# Reshaping a minibinder, one side chain at a time

The target is a DUF1799 domain-containing protein from Pigmentiphaga litoralis.

Target sequence: MYWTAPGQKELDNWGLTMADVMPAAVEMWPDNVLIQRVFRTLQTQWVLGGTGKPTGLNYASLSFVMRRCGVPRKDMDDVFDGIQVMEAAALDQMYKG

Starting binder: NPPPPVPFIVPSRLVIKKVEENFSDEELEIIRNPSKYPTKEHKRIHLRYLAKLIIEAERLAAQ

Computed backbone of the complex, before any changes:
């Protein structure tokens, strides 16, 4: 049985390489690992506005989520600040990206 | 000693390209060189980048 890889021919037509469409790794600084883990856990709990669109995260479970993710008590204020930064950037990406 | 960097996997470099359109050249320098720029404000630029990657990757997966 003979066949060509269909993705390569299509990639050439689009001016893309195979690397452009394959999974890629981005370096994540270790200090941000816990913050992003907490954020991803909270993402199922967006507060929806009157239009049904996200307006912000529900922070009611944040303490519980931080404990479940293993955030040390000494780092909780920093993680809280980081979650607010990520929330704003996520909303910006949802509406402007 | 800081622990070694942890990879964050996105489904495609197209996600990276789309997200990076939202950042200035100065911000991208910081994002690409985290050990060089260690302040809290530099880490927040990194966090904005990560958040946008997460959202954009979810958009791609939903297509």
């Amino acid at each position: 049985m003979y066949w060509t890889a269909p993705g390569q021919k299509e990639l050439d037509n689009w001016g893309l390489t195979m690397a452009d469409v394959m999974p890629a790794a981005v370096e994540m600084w270790p200090d941000n690992v816990l913050i992003q883990r907490v954020f991803r856990t909270l993402q199922t709990q967006w507060v929806l506005g009157g239009t049904g669109k996200p307006t912000g995260l529900n922070y009611a479970s944040l303490s519980f989520v931080m404990r479940r993710c293993g955030v040390p008590r000494k780092d909780m204020d920093d993680v809280f600040d980081g979650i607010q930064v990520m929330e704003a950037a996520a909303l910006d990406q949802m509406y402007k990206g | 000693n800081p622990p070694p960097p942890v990879p964050f996997i996105v489904p495609s470099r197209l996600v990276i390209k789309k997200v990076e359109e939202n950042f200035s050249d100065e911000e991208l320098e910081i994002i690409r060189n985290p050990s060089k720029y260690p302040t809290k404000e530099h880490k927040r630029i990194h966090l904005r980048y990560l958040a946008k990657l997460i959202i954009e990757a979810e958009r791609l997966a939903a297509q």

Every structure and binding effect here is predicted by computation rather than measured in a lab.

## 1. F8M

The F8M mutant's affinity is estimated to be close to that of the starting design, which remains the incumbent. In the binder's strand, F8 forms a backbone hydrogen bond with target V26 and rests against M28. Methionine only packs against target V26, and several neighboring contacts disappear. A new salt bridge from binder K40 to target D78 may compensate.

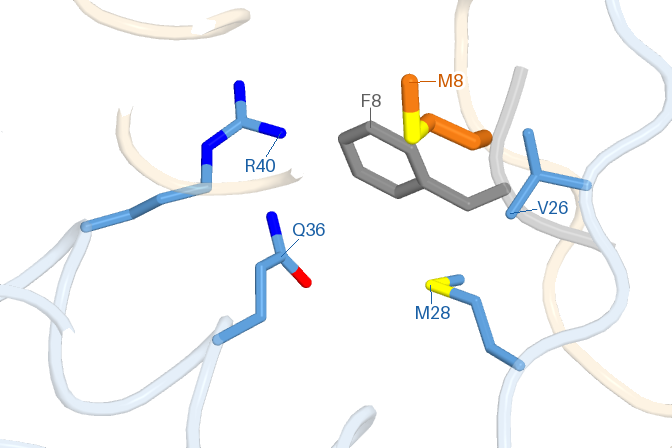
F8M, with the old side chain in gray, the new one in orange, and target residues V26, M28, Q36 and R40 in blue. Dashes in these pictures mark polar contacts in a single prediction; the description keeps to bonds found in a majority of the models.

## 2. R48A

In silico, R48A should not alter affinity, so it is set aside. The arginine, in the binder's third helix, lies against target A89, while alanine only grazes V85 and A89. The long, charged side chain apparently adds little.

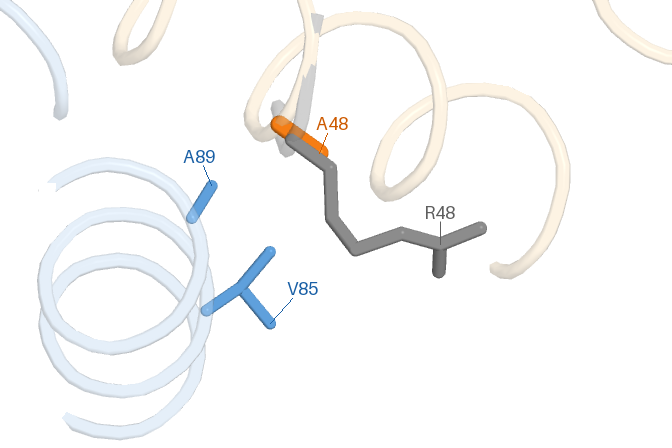
R48A beside target V85 and A89.

## 3. P7L

With P7L, the target is expected to find the binder an essentially unchanged partner. This strand proline hardly reaches the target, whereas leucine settles against its A25 and E27. Binder P3 loses contact with target P30, perhaps cancelling the gain, and proline stays.

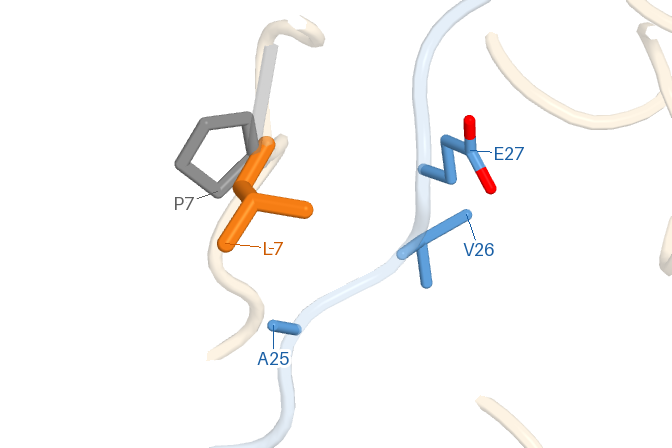
P7L with target A25, V26 and E27.

## 4. V19T

The V19T mutant is predicted to bind about as well as the incumbent and is not kept. V19, in the binder's first helix, only brushes target Q93, and the more polar threonine makes no lasting contact. There was probably little to lose.

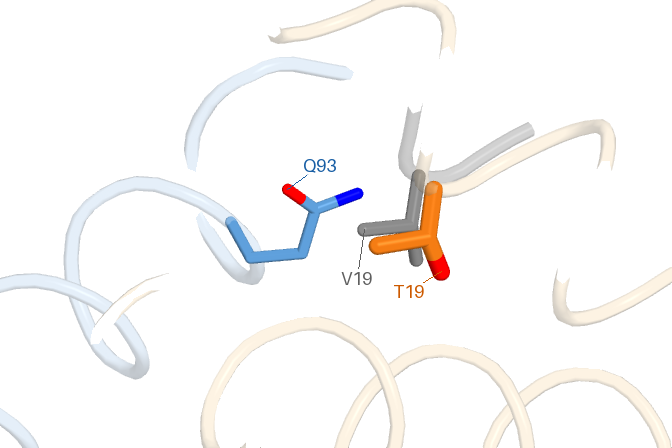
V19T near target Q93.

## 5. H46Q

Once H46Q is made, the modelled interaction is strengthened, and this mutant becomes the incumbent. Histidine at this third-helix position scarcely meets target E27 and N32. Glutamine hydrogen-bonds to the target backbone at E27 and W29, bonds to N32 as well, and packs against M28 and W29.

Its flexible side chain ends in an amide that both donates and accepts hydrogen bonds, which likely lets it reach partners the rigid ring could not. Nearby, binder K40 and R44 gain polar contacts with target D78, and binder K43 gains one with target N32.

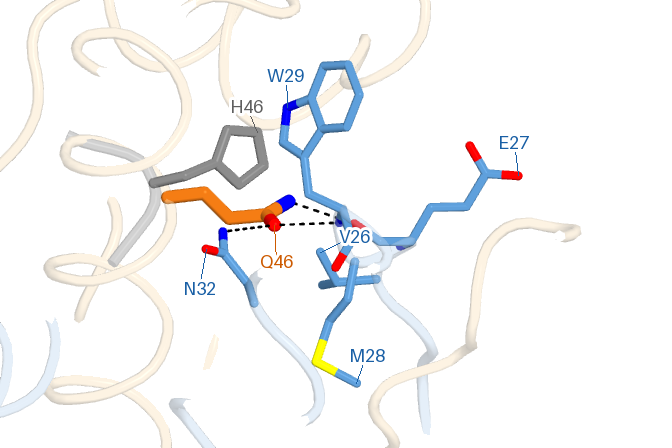
H46Q among target V26, E27, M28, W29 and N32.

## 6. R13K

R13K is worth a look because it leaves predicted binding where it was. In the first helix, arginine leans on target A19 and A24. Lysine leans on A19 and D20 instead, with backbone hydrogen bonds to target D20 and M22. The charge is conserved and the arrangements seem equivalent, so arginine stays.

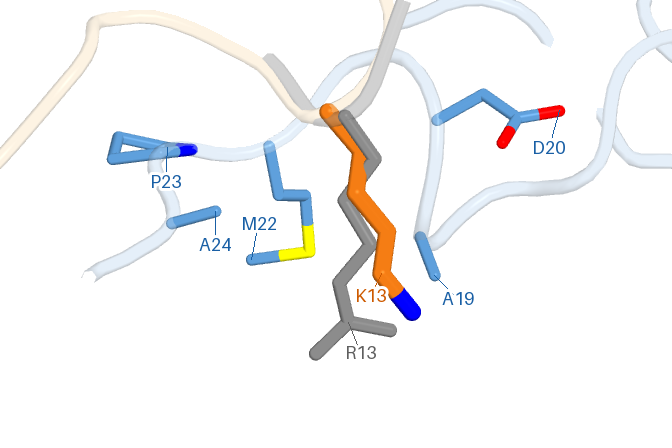
R13K alongside target A19, D20, M22 and A24.

## 7. R44K

The R44K mutant's estimated affinity is near the incumbent's, and it is not adopted. From the third helix, arginine forms a salt bridge with target D78 and a hydrogen bond to that residue's backbone. Lysine trades both for packing against target V85, suggesting that those polar links are dispensable.

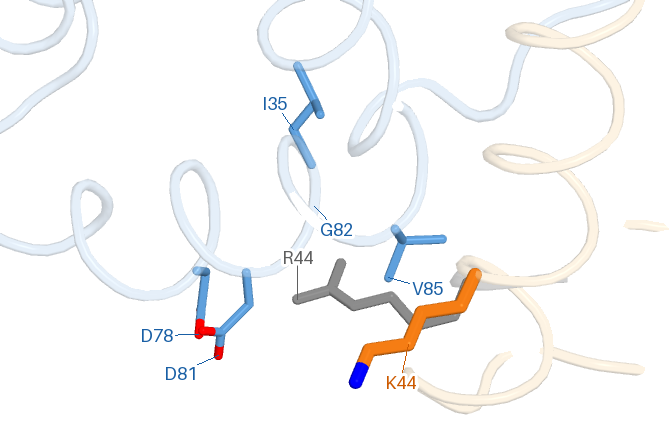
R44K with target D78, D81, G82 and V85.

## 8. F8S

By calculation, F8S should leave affinity about the same, so phenylalanine remains. Serine gives up the backbone bond to target V26 and the packing against M28 and Q36, and merely skims R40. Binder V10 also loses its backbone bond to target A24. The contacts do not explain why this costs so little.

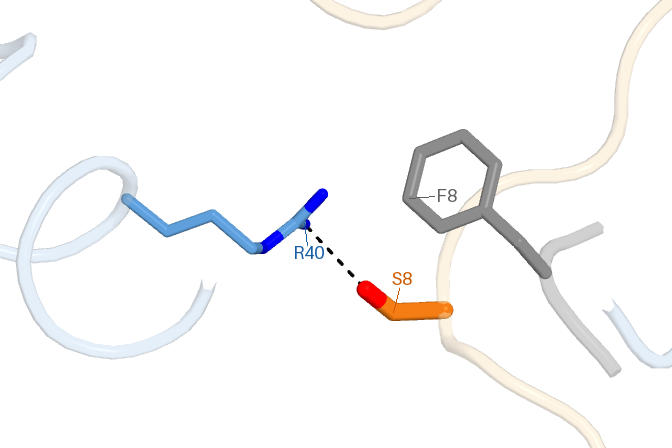
F8S near target R40, with the old binder overlaid on the new pose.

## 9. P34L

With P34L built in, the binder is predicted to be a tighter partner, and the substitution joins H46Q in the incumbent. The loop proline engages only target W29, through packing and a backbone hydrogen bond. Leucine spreads across target E27, M28 and W29, while binder S35 now supplies a backbone bond to W29 and binder H42 packs against it.

The larger nonpolar side chain, perhaps helped by a freer backbone, seems to cover this patch better. The gain comes despite binder K40 and R44 each losing a link to target D78.

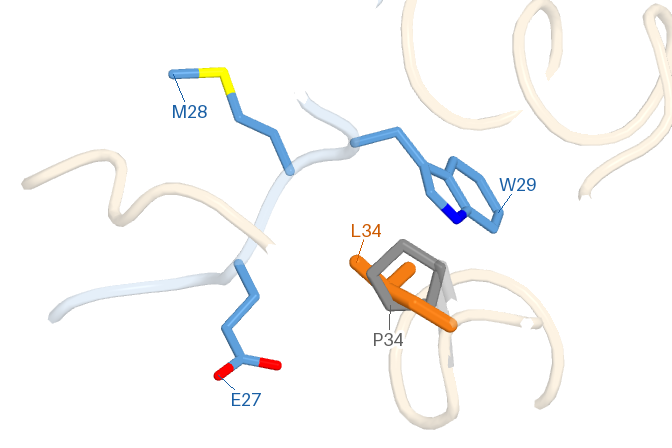
P34L beside target E27, M28 and W29.

## 10. L14E

The L14E mutant is expected to bind as well as the incumbent, which stands. Leucine in the first helix sits against target L16 and D20 and shares a backbone hydrogen bond with D20. Glutamate barely reaches that like-charged residue, so this patch appears to contribute little.

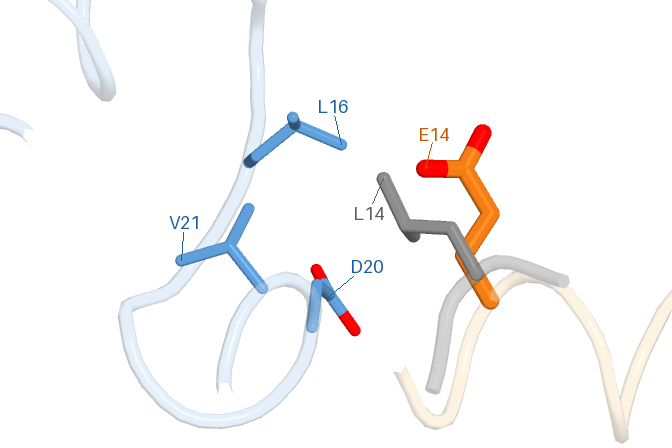
L14E with target L16, D20 and V21.

## 11. P3G

After P3G, the computed interaction is preserved, and the incumbent is unchanged. Proline near the binder's N-terminus rests on target P30, while glycine, lacking a side chain, makes only glancing contact. This end of the chain is probably not an anchor.

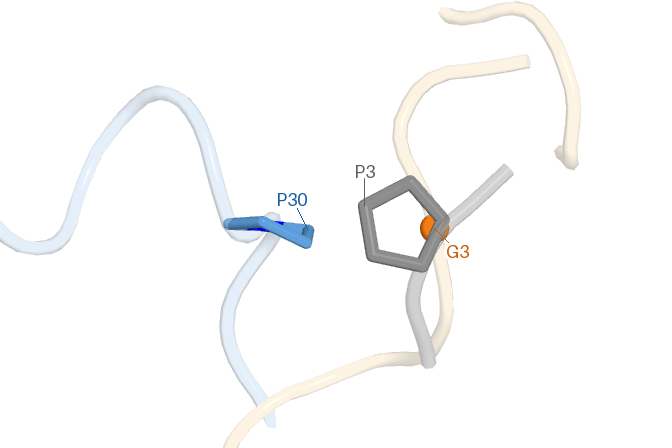
P3G near target P30.

## 12. K17H

K17H does not move predicted binding and is left behind. The first-helix lysine forms a salt bridge with target D20, which the shorter, mostly neutral histidine hardly touches. Surface salt bridges often earn little because water competes for both charges, and that may apply here.

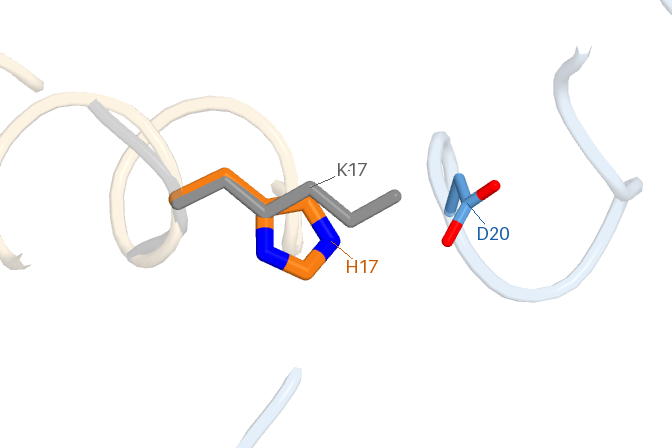
K17H beside target D20.

## 13. P38F

The P38F mutant's affinity is estimated to be lower than the incumbent's, so proline stays. Both side chains pack against target W29, but binder S35 loses its backbone bond to that tryptophan, and binder N22 loses its hydrogen bond to target Q93. Proline may hold this loop in a shape that bulky phenylalanine disturbs.

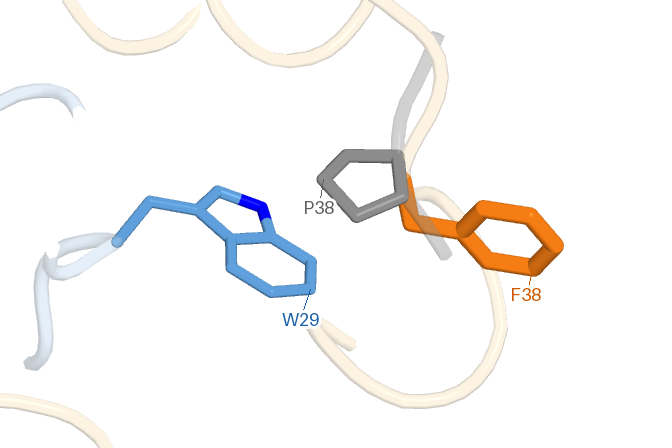
P38F next to target W29.

## 14. Q46A

In silico, Q46A should lower affinity sharply, and glutamine is retained. Alanine loses the hydrogen bonds to target E27, W29 and N32, along with the packing against M28 and W29. Binder L34 also slips away from target E27 and M28. Glutamine therefore appears both to grip the target and to support the neighboring leucine's contacts.

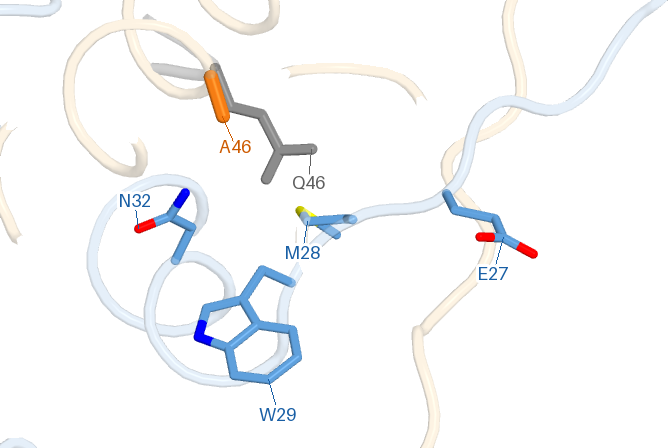
Q46A among target E27, M28, W29 and N32.

## 15. K52A

If K52A is introduced, the target is predicted to find an equally good partner, and the incumbent holds. The third-helix lysine lies along target A89 and Q93 and pairs with the charge of D92. Alanine keeps only the Q93 contact, so this salt bridge also looks optional.

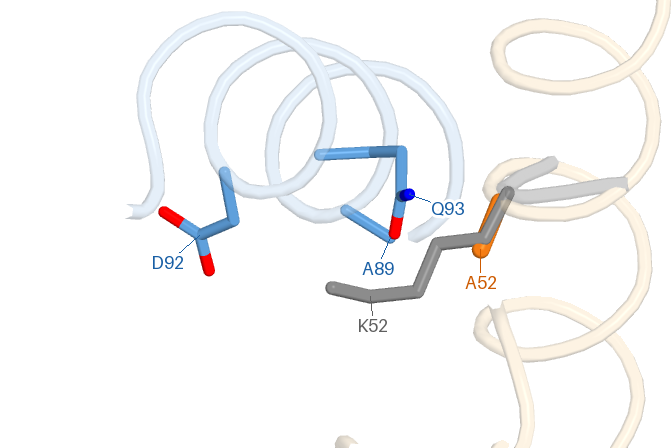
K52A with target A89, D92 and Q93.

## 16. R13K

The R13K mutant, now made with binder L34 present, is expected to bind as well as the incumbent. Here arginine packs against target D20 and A24, with a backbone bond to D20, while lysine only brushes that region. Arginine stays, though its contacts seem to matter little.

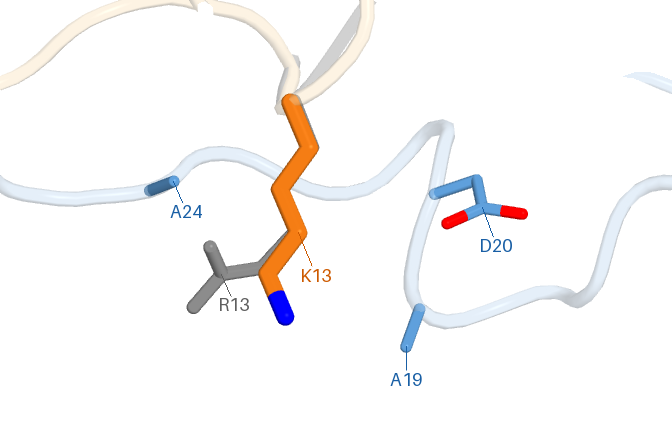
R13K near target A19, D20 and A24.

## 17. L47F

Once L47F is made, the modelled interaction is severely undermined, and the mutant is dropped. From the third helix, both side chains nestle among target N32, I35, G82 and M86. With phenylalanine, however, binder S35 and H42 lose their contacts with target W29, and binder L34 loses target E27. The ring is probably too large for the site and shifts the binder off the adjacent patch.

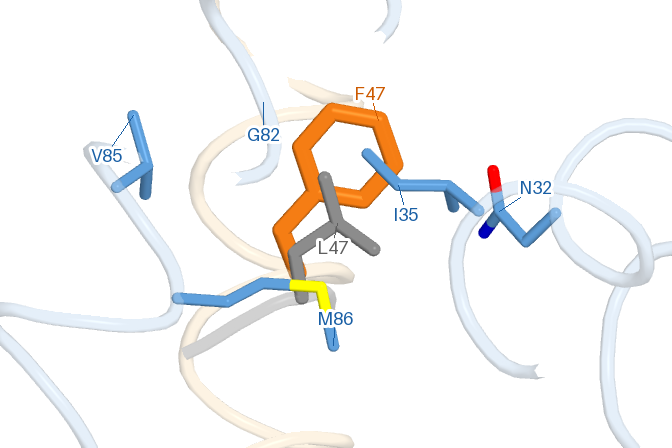
L47F among target N32, I35, G82, V85 and M86.

## 18. L50R

L50R is worth a look because it impairs predicted binding, so leucine stays. This third-helix residue rests on target M28. Arginine keeps that contact and adds packing and a hydrogen bond with target Q36, but binder V6 loses its packing against target M28, P30 and V33. Fitting a long, charged side chain here seems to cost more than the new bond returns.

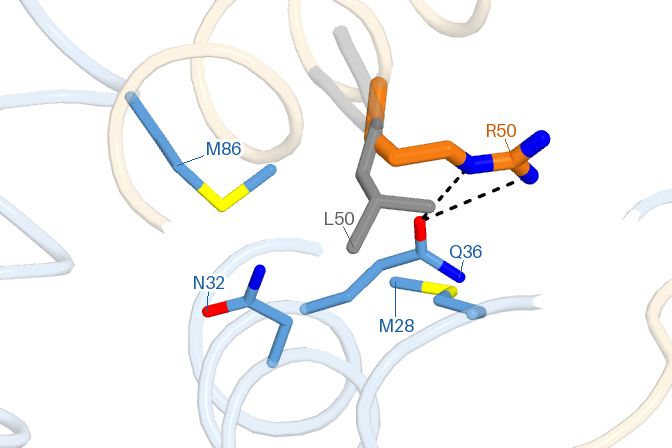
L50R with target M28, N32, Q36 and M86.

## The resulting design

The best design carries H46Q and P34L, and is predicted to bind far better than the starting binder.

Final sequence: NPPPPVPFIVPSRLVIKKVEENFSDEELEIIRNLSKYPTKEHKRIQLRYLAKLIIEAERLAAQ

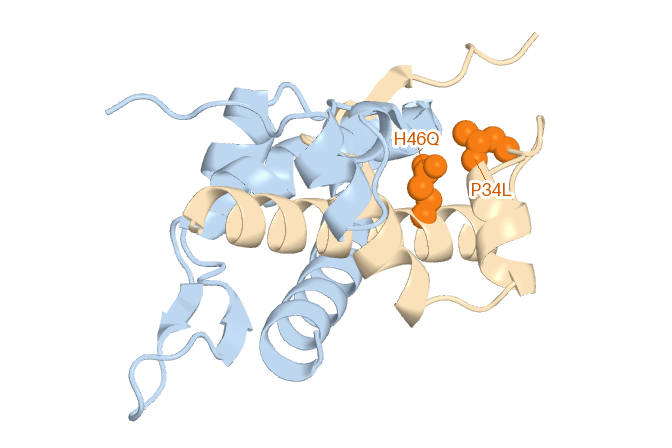
The final complex, with the target in pale blue, the binder in pale orange and the changed side chains, L34 and Q46, as orange spheres.

## What this target wants

The predictions favor a close fit around target E27, M28, W29 and N32. At binder position 46 they prefer glutamine, whose amide reaches the target backbone, over histidine or alanine. They favor leucine at 34 to cover the same stretch, at 47 to fit between target helices, and at 50 beside target M28. Proline is preferred at 38, next to target W29.

The binder's strand and first helix also meet the target, but tolerate every substitution tried there. The salt bridges from binder K17, R44 and K52 each appear dispensable, at least when removed singly.

The predictions argue against trimming position 46 to alanine, placing a bulky aromatic ring at 38 or 47, or putting arginine at 50. Each of these disturbs other binder residues' contacts around target M28 and W29, so the favored side chains are those that fit their own site while leaving their neighbors in place.